The target is the SAM-dependent MTase TRM10-type domain of mouse tRNA methyltransferase 10 homolog B.

Target sequence: TKEKLLEAKHSGPRLCVDLSMTQHMSKKELSRLAGQIRRLYGSNKKASRPFWICLTGFSTASPLYEECLRMNDGFSAYLLDVTEEDCFSLFPLETLVYLTPDSEHSLEDIDQSTVYVIGGLVDESIQKKVTFQKAREYSVKTARLPIQEYMIKRQNEKNYHSEILAINQVFDILSTYFETRNWPEALKKGVSPGKGYV

Starting minibinder: SRRLRRIFRRVFRAEAGGLSRRQERAALRRFLRLYRRGATRRSALRLWRFLRRRMPGVNSNTLGYFAFRLFRRARR

All structures and binding changes here are computed predictions, not measurements.

What's the binding verdict on swapping the binder's N to T at position 59?

Prediction: Unfavorable, with weaker binding. In a binder loop, N59 hydrogen-bonds to the target backbone at S11, G12 and Q112. Threonine bonds to the backbone of target H10 instead, perhaps because its shorter side chain cannot bridge the original partners.

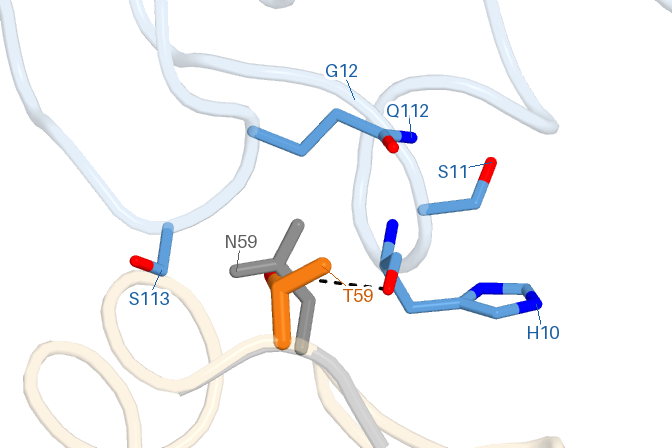
N (gray) to T (orange) at position 59, with target H10, S11, G12 and Q112 in blue. Each close-up shows one of several predicted models, with close polar atoms joined by dashes; only those that persist from model to model count as bonds in the text.

Can a variant with E to H at position 15 and N to L at position 59 out-bind the starting design?

Prediction: No, it falls far short. Binder E15, in helix 1, forms a salt bridge with target K9. Histidine lacks that negative charge, and leucine cannot make asparagine's side-chain hydrogen bonds. Either loss could matter, but the variant cannot be placed reliably on the target.

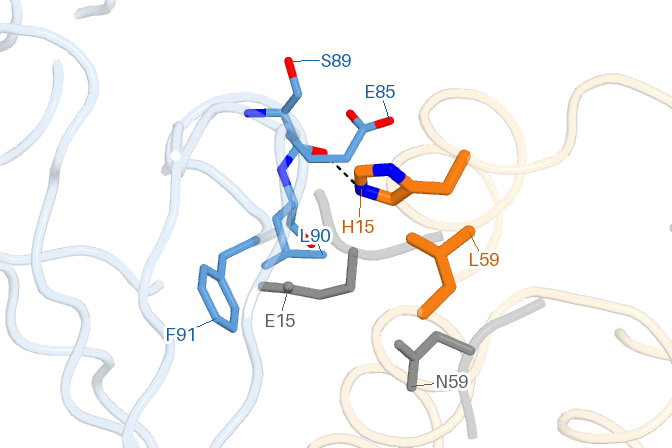
E to H at 15 and N to L at 59, earlier binder superimposed, with target E85, S89, L90 and F91.

Is G to L at position 17, with F to M at position 68, beneficial, detrimental or neutral?

Prediction: Neutral, so neither swap is kept. Loop position 17 only grazes target H10 either way. In helix 4, methionine rests against target L90, F91 and P92 as phenylalanine does, suggesting that this hydrophobic patch accepts either.

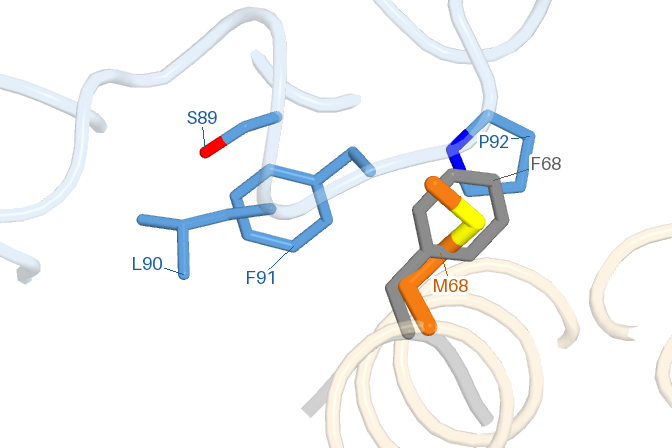
F to M at 68, with target L90, F91 and P92.

Is binding preserved with A to H at position 14 and W to Y at position 48?

Prediction: Yes, essentially preserved, and the starting design stays. Position 14, in helix 1, keeps its backbone hydrogen bond to target K9. In helix 3, tryptophan covers target P92, E94 and T95, while tyrosine reaches only P92. New hydrogen bonds elsewhere may compensate.

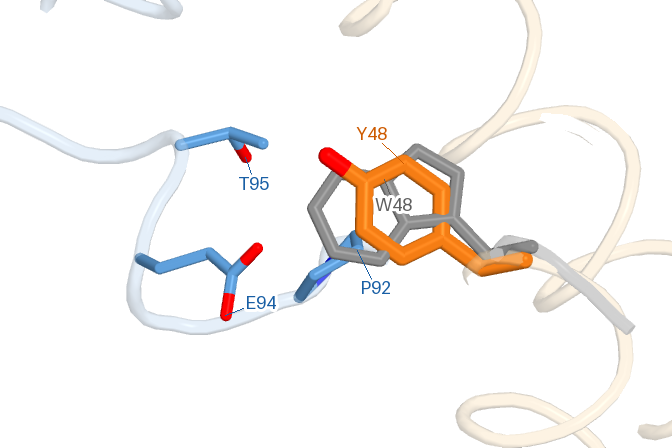
W to Y at 48, with target P92, E94 and T95.

Is W to Y at position 48, with N to P at position 61, bad news for binding?

Prediction: Yes, it's bad news. Tyrosine again reaches only target P92, which the previous variant tolerates, so suspicion falls on proline. It sits against the target but loses the hydrogen bonds that binder N61, in helix 4, makes to target R14 and the G12 and Q112 backbone.

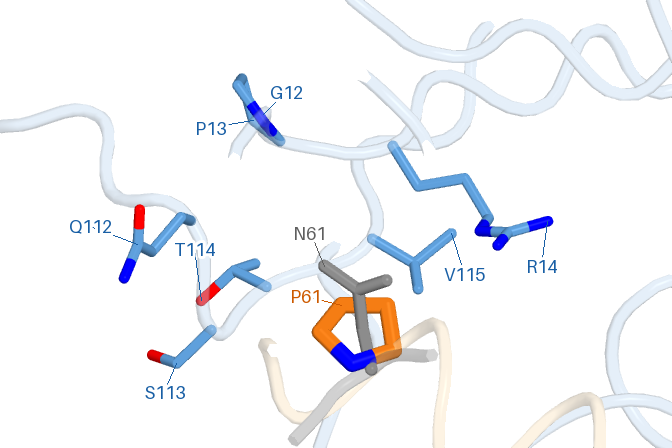
N to P at 61, with target G12, R14 and Q112.

Is Y to V at position 65 a gain-of-affinity swap?

Prediction: No, it sharply reduces affinity. From helix 4, binder Y65 lies against target R14, L90 and F91. With valine, no dependable binding arrangement emerges. This small, branched residue probably cannot fill the ring's space, and it also suits helices less well.

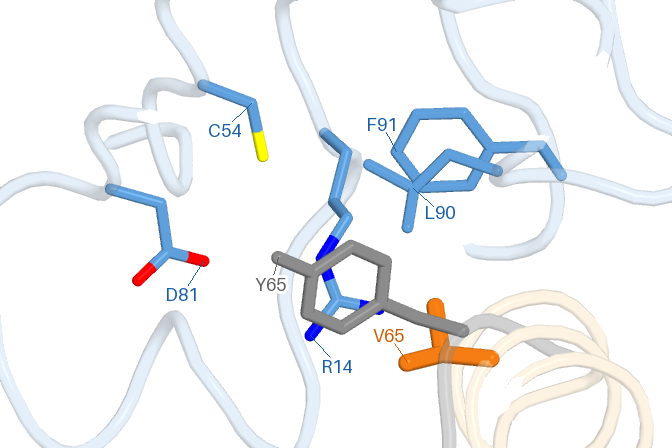
Y to V at 65, with target R14, L90 and F91.

What's the binding verdict on L to Q at position 45 with W to F at position 48?

Prediction: Favorable, with stronger binding, and both swaps carry forward. In helix 3, position 45 trades contact with target P92 for a hydrogen bond to target E94. Phenylalanine keeps tryptophan's contacts with target P92, E94 and T95. A polar group beside a compact ring may suit this partly polar surface, though neither swap can be credited alone.

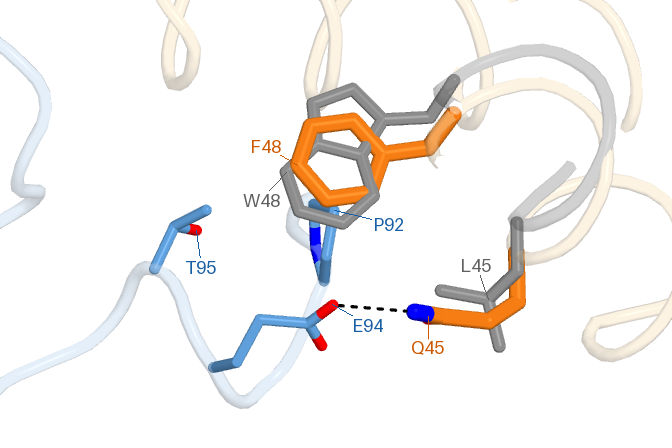
L to Q at 45 and W to F at 48, with target P92, E94 and T95.

Can the variant with S to A at position 60 out-bind the best design so far?

Prediction: Yes, slightly, and the swap is kept. Serine brushes target T95 and S113, and alanine only S113. The contacts don't explain the gain, though alanine may steady helix 4.

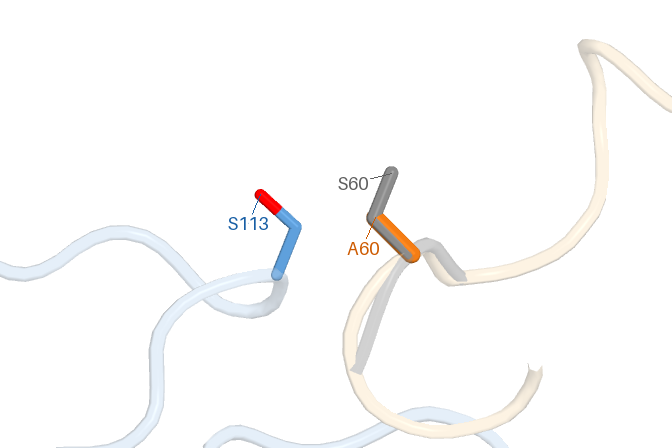
S to A at 60, with target S113.

Which label fits Y to L at position 65 with F to Y at position 68: beneficial, detrimental or neutral?

Prediction: Strongly detrimental. Both original rings press on target L90 and F91, whereas the variant's placement is uncertain. As with valine, losing the ring at 65 is a plausible cause, but the added hydroxyl at 68 may contribute.

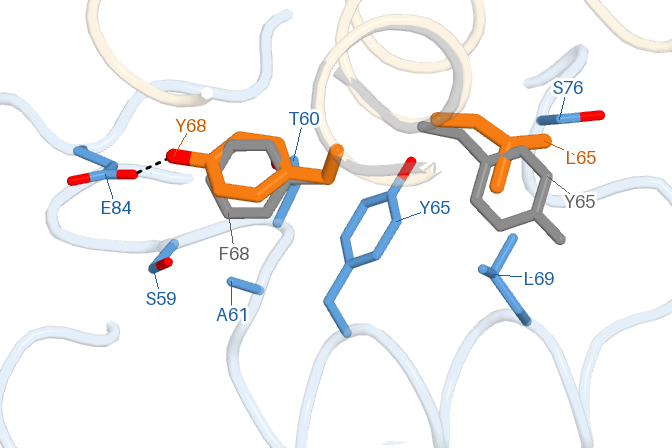
Y to L at 65 and F to Y at 68, earlier binder superimposed, with target S59, L69, S76 and E84.

Is binding preserved with F to N at position 48 and A to N at position 60?

Prediction: No, it's greatly reduced. Binder F48 leans on target P92 and E94, while binder A60 skims target S113. The variant has no trustworthy bound structure. Asparagine may cost nonpolar contact at 48, helix stability at 60, or both.

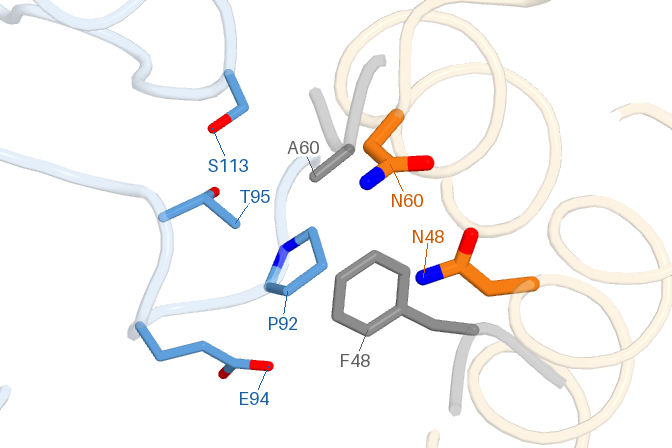
F to N at 48 and A to N at 60, with target P92, E94, T95 and S113.

Is G to H at position 18, with T to V at position 62, bad news for binding?

Prediction: No, it's good news, and both swaps carry forward. Loop position 18, previously without a consistent partner, now nestles against target H10. In helix 4, position 62 exchanges a hydrogen bond to that residue's backbone for packing against it. Together they may enclose H10 better.

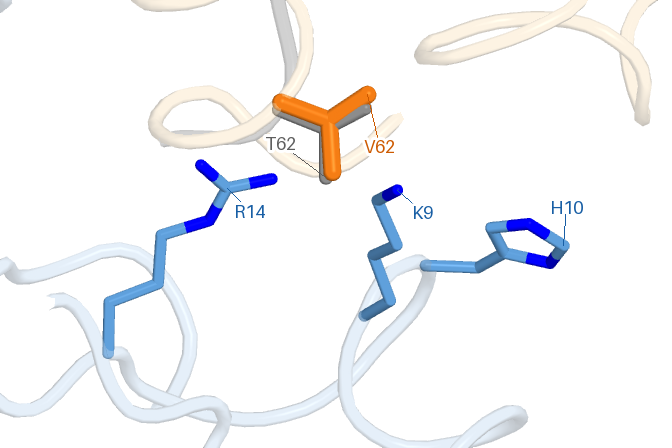
T to V at 62, with target K9, H10 and R14.

Does S to T at position 20, with R to K at position 52, gain affinity?

Prediction: No, affinity is about unchanged, and neither swap is kept. Loop position 20 and position 52 in helix 3 lack lasting target contacts before and after, which may explain why these conservative swaps matter little.

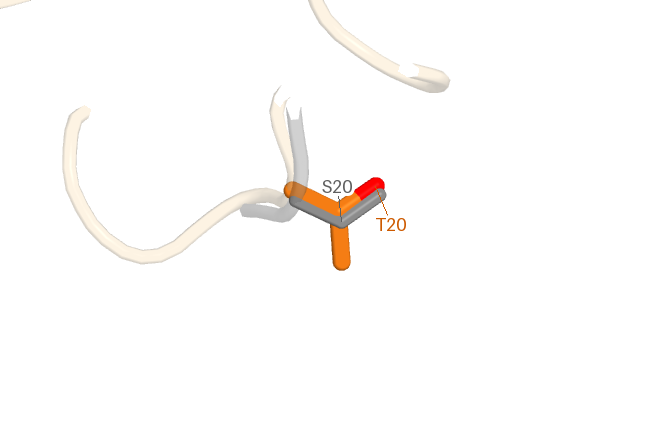
S to T at 20, with no target residue close enough to draw.

What's the binding verdict on Q to S at position 45 with R to K at position 72?

Prediction: Indifferent, with no real change, so the best design so far stands. In helix 4, lysine preserves the salt bridge to target E85 and adds contact with target S89. Serine loses the hydrogen bond to target E94, suggesting that this bond is dispensable or its loss is offset.

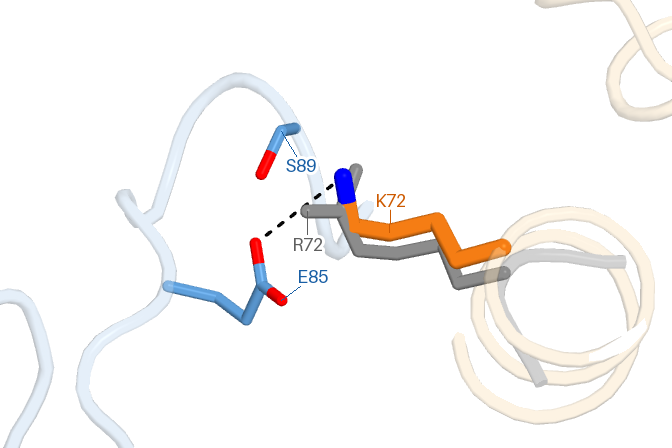
R to K at 72, with target E85 and S89.

Can the variant with A to E at position 14 out-bind the best design so far?

Prediction: No, it ties, and alanine stays. The hydrogen bond to target K9 persists. It uses the binder's backbone, which probably explains the tolerance for different side chains here.

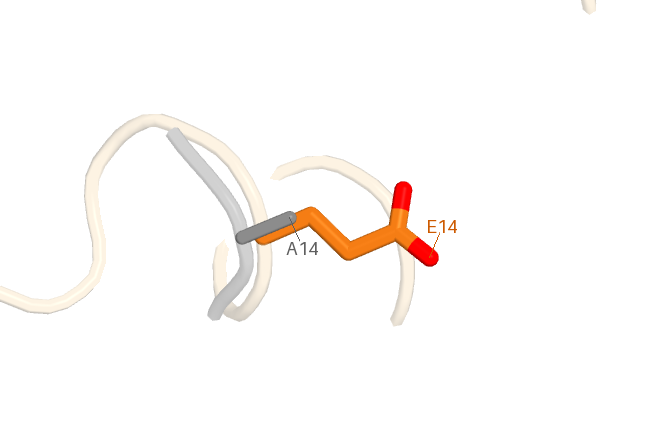
A to E at 14, with no target residue close enough to draw.

Is N to A at position 61 beneficial, detrimental or neutral?

Prediction: Slightly detrimental, so asparagine stays. Alanine makes only glancing contact and gives up the hydrogen bonds to target G12, R14 and Q112. New bonds from binder A60 to target S113 and binder R72 to target S89 may soften the loss.

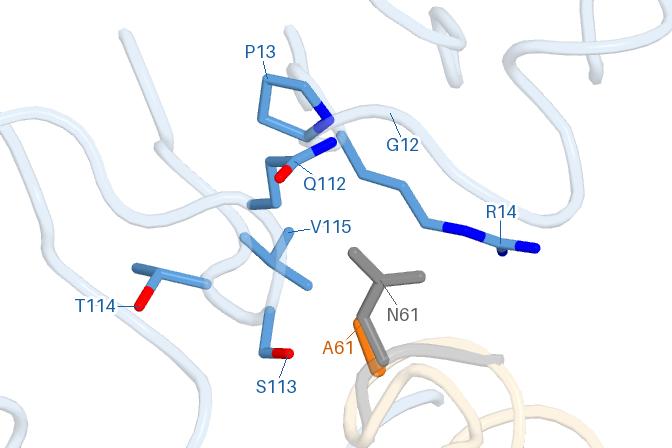
N to A at 61, with target G12, R14, Q112 and S113.

The best design overall carries H18, Q45, F48, A60 and V62. It has a confidently modelled interface and is predicted to bind far better than the start.

Final sequence: SRRLRRIFRRVFRAEAGHLSRRQERAALRRFLRLYRRGATRRSAQRLFRFLRRRMPGVNANVLGYFAFRLFRRARR

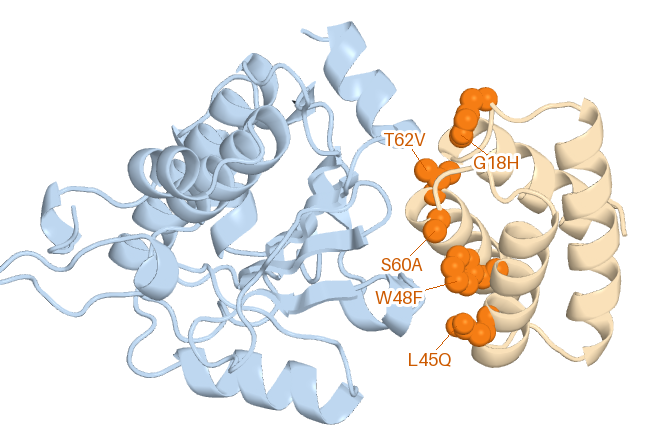
The final complex, with the target pale blue, the binder pale orange and changed side chains as orange spheres.

The predictions favor a binder that covers target L90, F91 and P92 with large side chains: tyrosine at 65, a hydrophobic residue such as phenylalanine or methionine at 68, and a ring at 48, where phenylalanine does well alongside Q45. They also favor asparagines at 59 and 61 to hydrogen-bond with the target backbone, alanine between them, and the H18 and V62 pair against target H10.

Binder E15 and a positive residue at 72 complement target K9 and E85, and binder R41 bonds to the target backbone, though no variant isolates their contributions. Positions 14, 20 and 52 appear tolerant. The predictions argue against replacing the ring at 65 with a smaller aliphatic side chain, giving up either asparagine, or placing asparagines at 48 and 60 together.